# Side-chain replacements in a nanobody directed at PTS cellobiose transporter subunit IIB

The target was PTS cellobiose transporter subunit IIB from Lactobacillales.

Target sequence: MKRALIICAGGMSSSLIAKKTTDYLQGKGKDIELDATSQSQGAKMIEKDEFDLYLVSPQTKMYFSSLEKAANKKGKPIVNIPPQAYVPIPMGIEKMAKLVENNI

Starting nanobody, numbered sequentially along the chain: QVQLQESGGGLVQPGGSLRLSCAASGFQFMGRPHYWVRQAPEKGLEWVSTIIQDSYQTYYKDSVKGRFTVSRDNAKNTLYLQMNSLKPEDAAQYYCAAATETPGKRWVYRGQGTQVTVSS

Predicted structure:
């Protein structure tokens, strides 16, 4: 099982997108799970080294550089989520899933 | 019962303006992300804009940035999309959408849409 972590401002969108994207990927037979955490916990979670990919939400993009440093120390990929992939409707979930598959 | 009802569409010439409204009921409007999406004939749904908590974080598809403005009135439970400098490629059925986290219920709601037609 590969695991990806969304680093976000918190709240409803990130948990919902993580769940819907996980369901979508597993429905296609992909062994991938998404989870979400807040920006304030981002570096700590990267340090634990329990994920294979980090994804930075649009509203936390300003923290990308610091999170990238932490991910690079662990040799793990980290990417920004474009706003169109951060929409919990089928179109957005498909884009999010593609982003995950292309980078994990 | 969750309801979203779009209005304000119509026929406009290129360069014209329209203001779309989305009246919401049956769920807690405040504190939720809201979205505008659109669908042209024979195309899939296309994301247009997002407005997140307290109306100070807005995001736009690149091709509409600077021309469209999303806003919300929490007292009226209403989402708005001001569309200026409309182009033929903006013609589509426009939908507002909102997410809920109620288990066993629809997690994303969308109204029936309102048609925007741009013709010279």
């Amino acid at each position: 099982m590969k695991r990806a972590l969304i680093i976000c401002a918190g709240g409803m969108s990130s948990s919902l997108i993580a769940k819907k994207t996980t369901d979508y990927l597993q429905g296609k037979g992909k062994d991938i799970e998404l989870d979400a955490t807040s920006q304030s916990q981002g570096a700590k979670m990267i340090e634990k080294d329990e994920f294979d990919l980090y994804l930075v939400s649009p509203q936390t993009k300003m923290y990308f550089s610091s999170l990238e440093k932490a991910a690079n120390k662990k040799g793990k990929p980290i990417v920004n989520i474009p706003p169109q992939a951060y929409v919990p409707i089928p179109m957005g979930i498909e884009k999010m899933a593609k982003l995950v598959e292309n980078n994990i | 019962q969750v309801q979203l009802q779009e209005s304000g569409g119509g026929l406009v010439q290129p360069g014209g303006s329209l203001r779309l409204s989305c009246a919401a009921s049956g769920f807690q409007f405040m504190g939720r992300p809201h979205y505008w999406v659109r669908q042209a004939p024979e195309k899939g749904l296309e994301w247009v804009s997002t407005i997140i908590q307290d109306s100070y974080q807005t995001y736009y598809k690149d091709s509409v940035k600077g021309r469209f403005t999303v806003s919300r009135d929490n007292a009226k439970n209403t989402l708005y999309l001001q569309m200026n400098s409309l182009k033929p490629e903006d013609a589509a059925q426009y939908y507002c959408a909102a997410a809920t986290e109620t288990p066993g219920k629809r997690w994303v709601y969308r109204g029936q849409g309102t048609q925007v037609t741009v013709s010279s």

All structures and outcomes described here were computed rather than measured, and real binding may differ.

## Trial 1: Y to F at position 35, Y to T at position 59

The binder's Y35 in CDR1 lost its hydroxyl group, and Y59 in CDR2 became a small threonine. Neither tyrosine had assignable contacts, because the starting design could not be placed reliably on the target. The pair was disfavored by the calculation. The variant's placement was also uncertain, and the starting design remained the current lead.

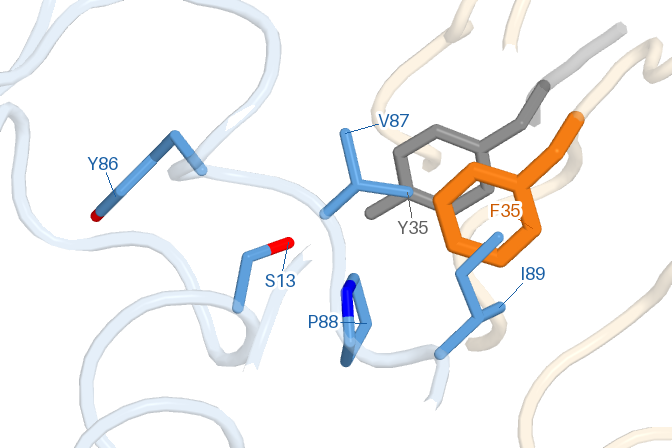
Y to F at position 35 near target S13, Y86 and V87, with the old side chain in gray, the new in orange and target residues in blue. Each close-up shows one of several predicted models, with close polar atoms joined by dashes; the text goes by what most predictions agree on, which may be fewer bonds.

## Trial 2: Y to K at position 35, Y to A at position 59, T to A at position 100

The same two tyrosines became lysine and alanine, and T100 in CDR3, whose partners were equally unknown, became alanine. Predicted affinity decreased. Losing two aromatic rings may have removed useful packing surface, but no dependable arrangement emerged to support this.

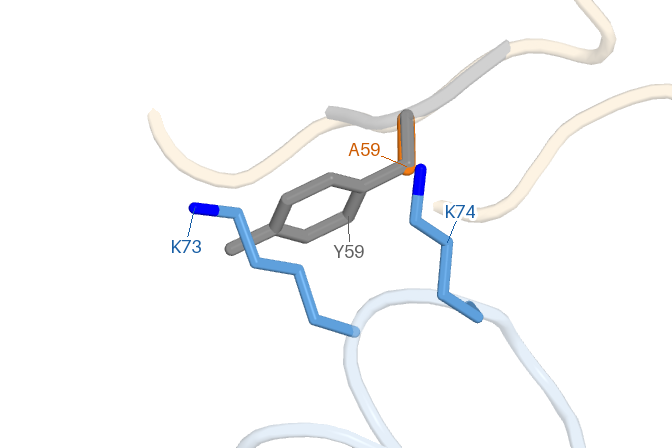
Y to A at position 59 with target K73 and K74, the two designs superimposed.

## Trial 3: Q to H at position 57, E to M at position 101, W to Y at position 107

Histidine replaced Q57 in CDR2, while CDR3 lost the charge of E101 and exchanged W107 for a smaller aromatic residue. None had established contacts. The predicted effect was negative, and the binding mode stayed too uncertain to suggest why.

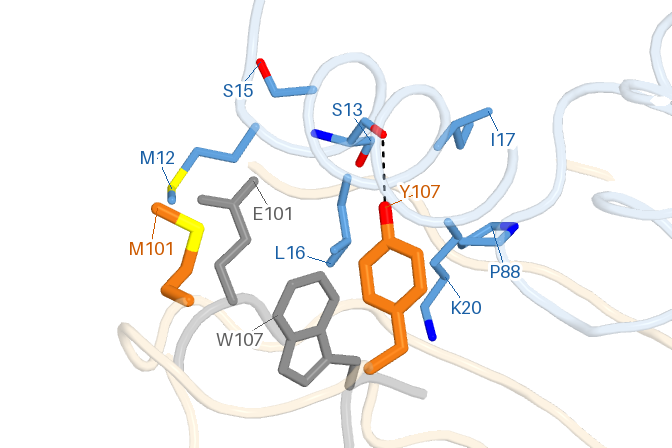
W to Y at position 107 and E to M at position 101 near target M12, L16 and K20.

## Trial 4: A to G at position 99

This replacement removed the methyl group of A99, a CDR3 residue with no known partner. It was predicted to weaken binding. Glycine may have loosened the loop or given up a little nonpolar surface, although the variant offered no trustworthy contacts to examine.

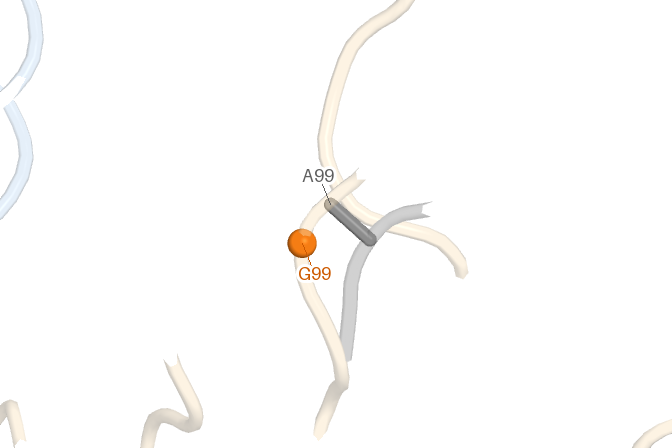
A to G at position 99 in the superimposed designs, with no target residue near enough to draw.

## Trial 5: R to M at position 32, E to L at position 101, W to Y at position 107

Two charged binder residues, R32 in CDR1 and E101, became hydrophobic, and W107 again became tyrosine. Their original contacts were undefined. The calculation disfavored the combination, and the added hydrophobicity did not settle the nanobody on any site.

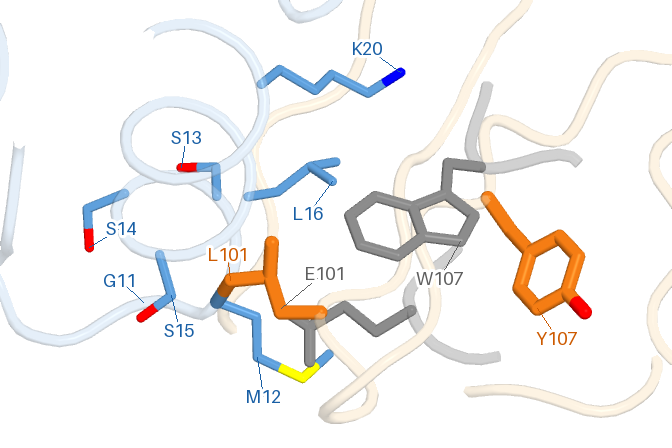
E to L at position 101 and W to Y at position 107 near target M12, S15 and L16.

## Trial 6: Y to R at position 59

The binder's Y59, still without assignable partners, became a flexible, positively charged arginine. This was predicted to destabilize the complex, so the starting design was kept. The result suggested that tyrosine suited the position better, though no reliable interface showed why.

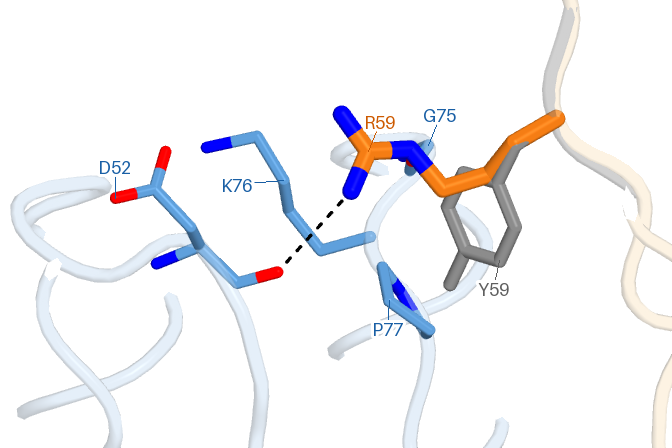
Y to R at position 59 with target D52, K76 and P77, the two designs superimposed.

## Trial 7: I to F at position 52, Q to D at position 57, R to F at position 106

Phenylalanines replaced I52 in CDR2 and R106 in CDR3, and Q57 became aspartate. None of the old residues had defined contacts. Predicted affinity increased greatly, and the variant became the current lead.

The nanobody now took up a well-defined position. Its F52 lay against target Q59 and Y86, D57 formed a hydrogen bond with target Q59, and F106 rested on the target's helical S15 and L16. The rings plausibly anchored two loops on separate patches, but the gain could not be assigned to any one replacement.

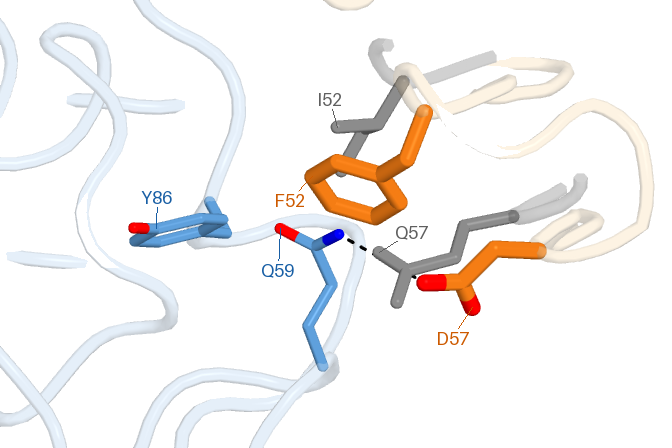
I to F at position 52 and Q to D at position 57 beside target Q59 and Y86.

## Trial 8: P to Y at position 33, F to S at position 52

Tyrosine replaced P33 in CDR1, which had grazed target S13, and serine replaced F52, which had packed against target Q59 and Y86. The predicted effect was strongly negative. The nanobody no longer docked reliably, perhaps because serine could not cover the ring's patch, or because tyrosine crowded the space around position 33.

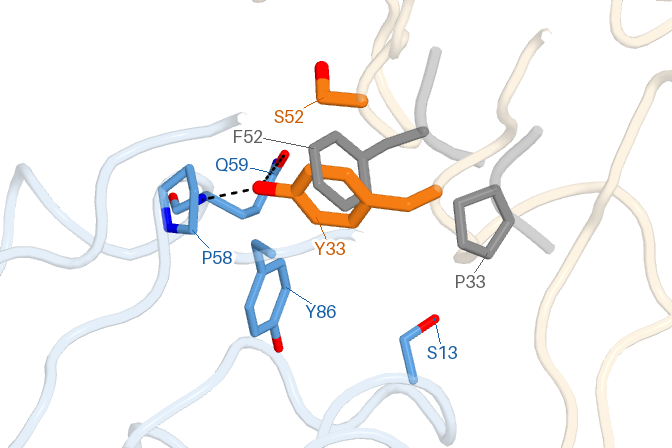
P to Y at position 33 and F to S at position 52 near target S13, Q59 and Y86.

## Trial 9: F to L at position 52, D to L at position 57, F to M at position 106

Leucines replaced the binder's F52 and D57, both partners of target Q59, and methionine replaced F106, which had covered target S15 and L16. Together they were predicted to weaken binding severely, and the placement became uncertain. Hydrophobicity alone apparently did not make up for two rings and a hydrogen bond, although the individual losses were not separated.

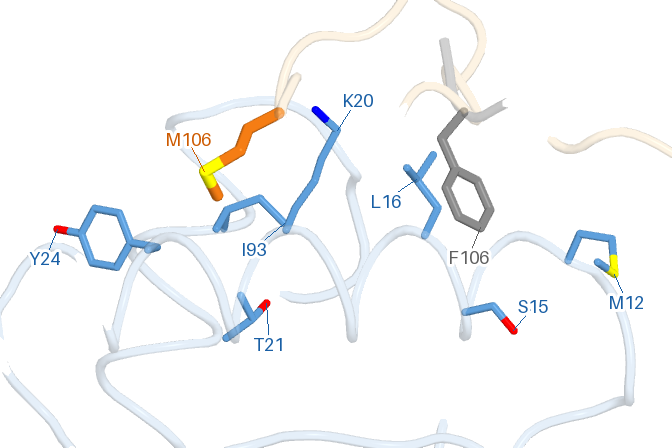
F to M at position 106 near target M12, S15 and L16, the two designs superimposed.

## Trial 10: Y to F at position 59, A to R at position 99

Phenylalanine replaced the binder's Y59, which had packed against target P58 and P83 and hydrogen-bonded to the P58 backbone. Arginine replaced A99, which had lightly touched target L16 and P88. The calculation strongly disfavored the pair and gave no dependable binding mode. Either the missing hydroxyl or a long, charged side chain in nonpolar surroundings could have been responsible.

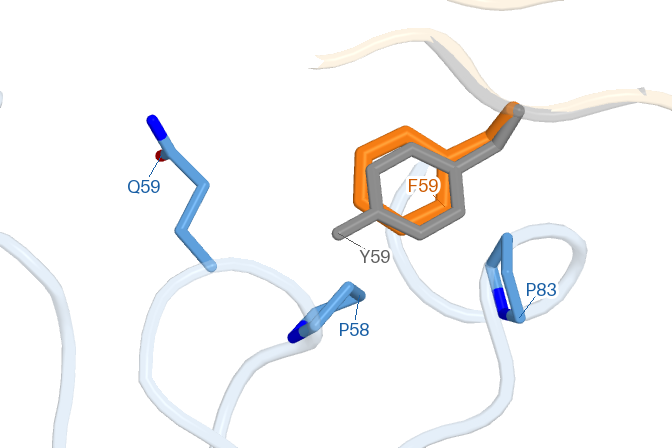
Y to F at position 59 near target P58, Q59 and P83, the two designs superimposed.

## Trial 11: F to N at position 52, Y to L at position 59, V to L at position 108

Asparagine replaced F52, which had met target Q59 and Y86. Leucines replaced Y59, the partner of target P58 and P83, and V108 in CDR3, which had rested on target P88. Predicted affinity decreased sharply, and new contacts could not be assigned. Removing both CDR2 rings was a likely cause, with the effect at position 108 left unknown.

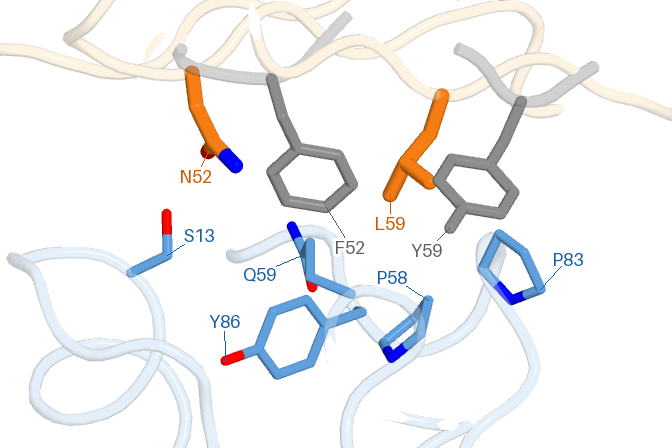
Y to L at position 59 and F to N at position 52 near target P58, Q59, P83 and Y86.

## Trial 12: E to R at position 101, F to Y at position 106

The charge of E101, which had lain against target M12, was reversed, and F106, over target S15 and L16, gained a hydroxyl. The predicted effect was neutral, and the current lead was kept. R101 still packed against target M12, while Y106 reached M12 as well as S15 and L16. These contacts seemed to depend more on packing than on charge.

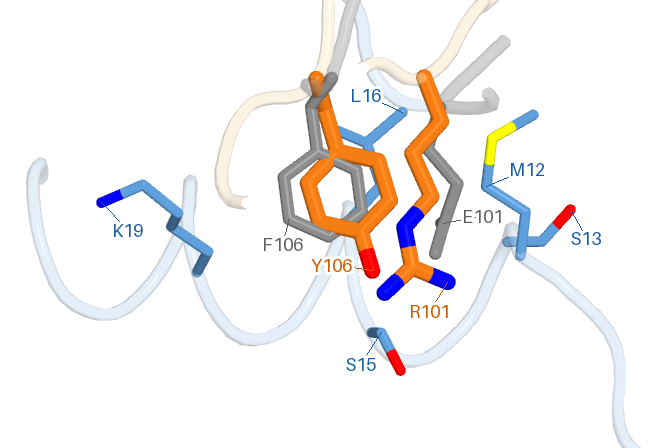
F to Y at position 106 and E to R at position 101 near target M12, S15 and L16.

## Trial 13: F to L at position 106, V to F at position 108

Leucine replaced F106, which had contacted target S15 and L16, and phenylalanine replaced V108, which had contacted target P88. The pair was predicted to stabilize the complex and was carried forward.

L106 packed against target M12, S15 and L16, and F108 spanned target L16, P88 and I89. Elsewhere, the binder's Y35 gained hydrogen bonds to target S13 and the Y86 backbone, and its Y59 gained one to target K61, while framework W47 lost contact with target M91. The larger side chain at position 108 may have filled nonpolar space between the target's helix and loop, though neither replacement was made alone here.

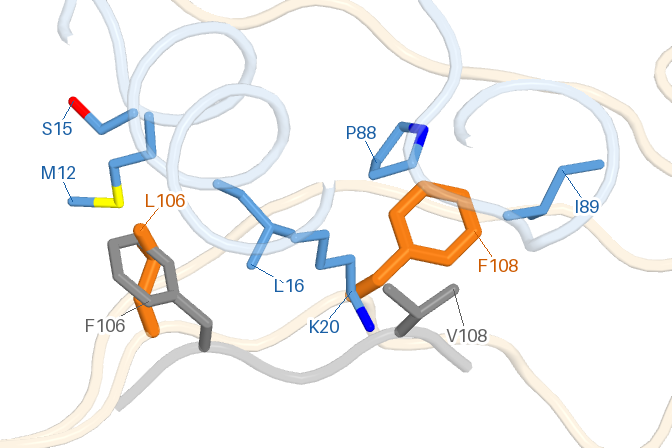
F to L at position 106 and V to F at position 108 near target M12, L16, P88 and I89.

## Trial 14: A to I at position 99

In the current lead, A99 packed only against target M12. Its replacement by isoleucine was favored by the calculation and was retained.

I99 reached target M12, S13, L16 and P88, suggesting that a branched, nonpolar side chain filled room that alanine had left empty. This reading fitted the earlier results with glycine, which was smaller, and arginine, which was charged, although those came from other backgrounds. The gain came despite the binder's Y35 losing its hydrogen bond to the target Y86 backbone and its packing with P88, and the binder's V37 losing contact with target I89.

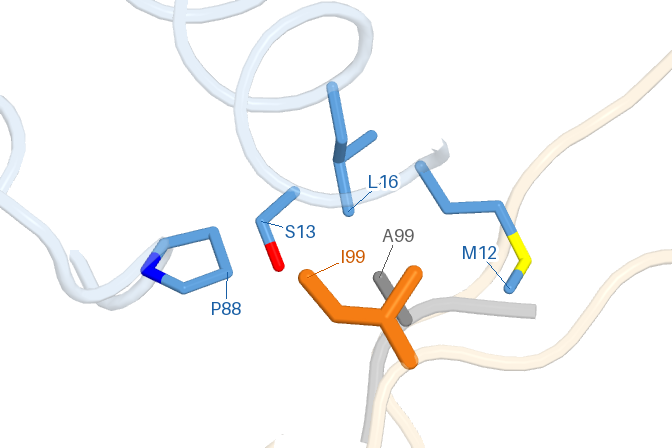
A to I at position 99 among target M12, S13, L16 and P88.

## Trial 15: Q to I at position 28, L to F at position 106, W to V at position 107

Isoleucine replaced Q28 in CDR1, which had no persistent contact, and valine replaced W107, which had only brushed target L16. L106, lying on target M12, S15 and L16, reverted to phenylalanine. Predicted affinity was essentially unchanged, and the variant was set aside. I28 stayed out of the interface, V107 still brushed target L16, and F106 met target M12 and S15. The large ring at position 107 therefore appeared dispensable in this background.

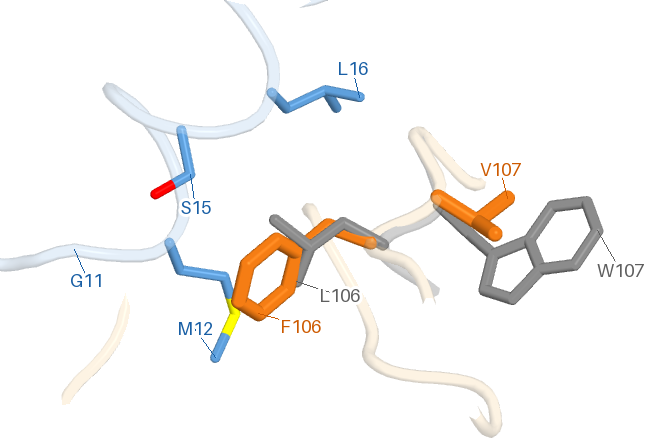
L to F at position 106 and W to V at position 107 near target M12, S15 and L16.

## Trial 16: F to V at position 29, H to M at position 34, L to F at position 106

F29 and H34 in CDR1, neither in steady contact with the target, became valine and methionine, while L106 on the target helix again became phenylalanine. The calculation showed no clear preference, so the current lead stood. Neither CDR1 replacement engaged the target, which probably explained their tolerance. F106 kept all of leucine's partners, although the binder's E101 lost contact with target M12.

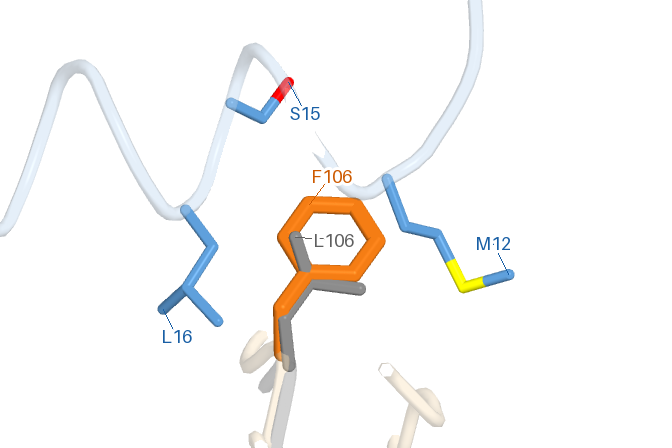
L to F at position 106 beside target M12, S15 and L16.

## Trial 17: L to F at position 106

The replacement of L106, the partner of target M12, S15 and L16, was next made alone. It was predicted neither to strengthen nor to weaken binding appreciably, and leucine stayed. F106 covered the same residues, and E101 again parted from target M12. Since the two side chains seemed interchangeable, the gain in trial 13 probably came from F108, with the caveat that I99 had been added since.

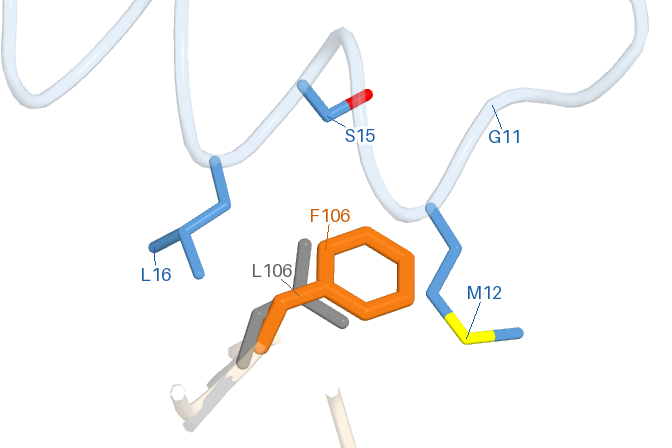
L to F at position 106 with target G11, M12, S15 and L16.

## Trial 18: P to I at position 33

Isoleucine replaced the binder's P33, which had made only glancing contact with target S13. The predicted effect was negative, and proline was kept. I33 skimmed target S13, Q59 and Y86, and the binder's Y35 regained its hydrogen bond to the target Y86 backbone. These contacts did not explain the decline; proline may instead have helped hold CDR1 in shape.

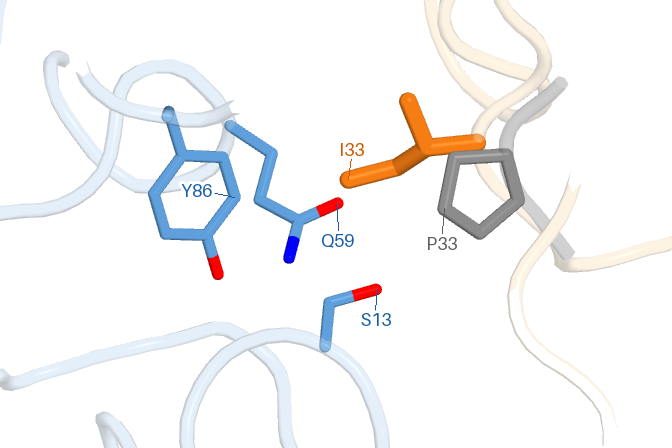
P to I at position 33 near target S13, Q59 and Y86.

## Trial 19: P to I at position 33, L to F at position 106

This trial combined the replacements of P33, at the edge of target S13, and L106, on target M12, S15 and L16. The combination was predicted to weaken binding. I33 made the same light contacts as in trial 18, F106 retained leucine's partners, and Y35 recovered both its bond to the target Y86 backbone and its packing with P88. Given the two single replacements, the loss most likely arose at position 33.

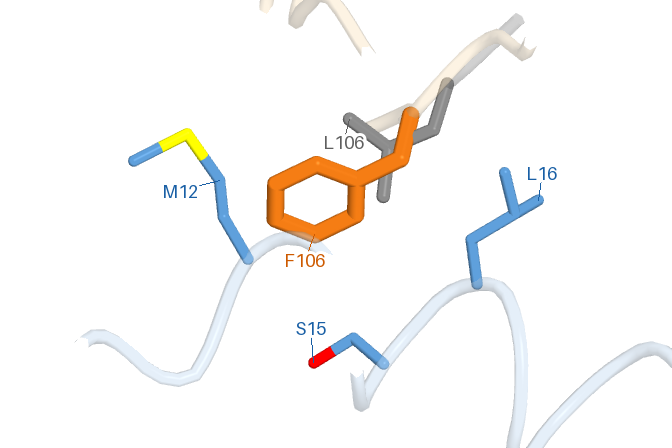
L to F at position 106 near target M12, S15 and L16.

## The final design and its interface

The best design was that of trial 14, whose predicted binding was far stronger than that of the starting nanobody. It carried the new residues F52, D57, I99, L106 and F108, and its interface was modelled with confidence.

Final sequence: QVQLQESGGGLVQPGGSLRLSCAASGFQFMGRPHYWVRQAPEKGLEWVSTIFQDSYDTYYKDSVKGRFTVSRDNAKNTLYLQMNSLKPEDAAQYYCAAITETPGKLWFYRGQGTQVTVSS

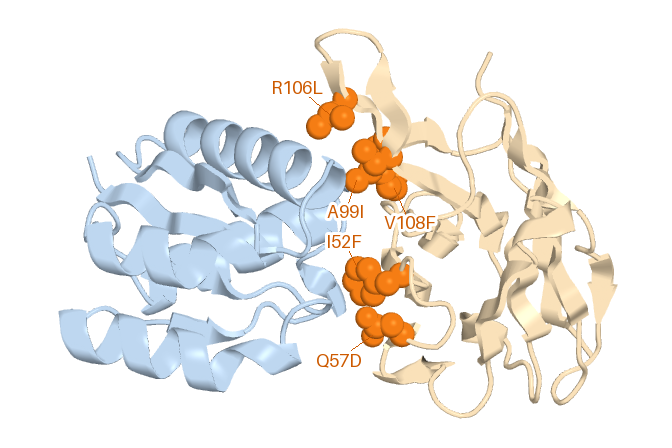
The whole final complex, with the target in pale blue, the binder in pale orange and side chains that differ from the start as orange spheres.

## What the predictions favored

The predictions favored a hydrophobic CDR3 covering the target's helical M12, S15 and L16 and its loop residues P88 and I89. The clearest evidence was for a branched, nonpolar isoleucine at binder position 99, bridging the two patches. Phenylalanine appeared preferable to valine at position 108, whereas position 106 accepted leucine or phenylalanine, and position 101 seemed to tolerate either charge.

In CDR2, the favored designs had aromatic side chains at positions 52 and 59. F52 packed against target P58, Q59 and Y86, while Y59 lay on target P58 and P83 and hydrogen-bonded to K61. In the final complex the binder's Q53 supplied the hydrogen bond to target Q59, leaving the contribution of D57 uncertain. The binder's Y35 bonded to target S13 and packed against V87. In the framework, L45 met target I89, and W47 met target P83, Q84 and V87.

The predictions argued against replacing the binder's P33, F52 or Y59, and against glycine or arginine at position 99, although several of these warnings rested on combined replacements. They did not consistently reward an extra hydrogen bond. Overall, they favored close nonpolar packing from CDR3, with the CDR2 rings and the CDR1 proline left in place.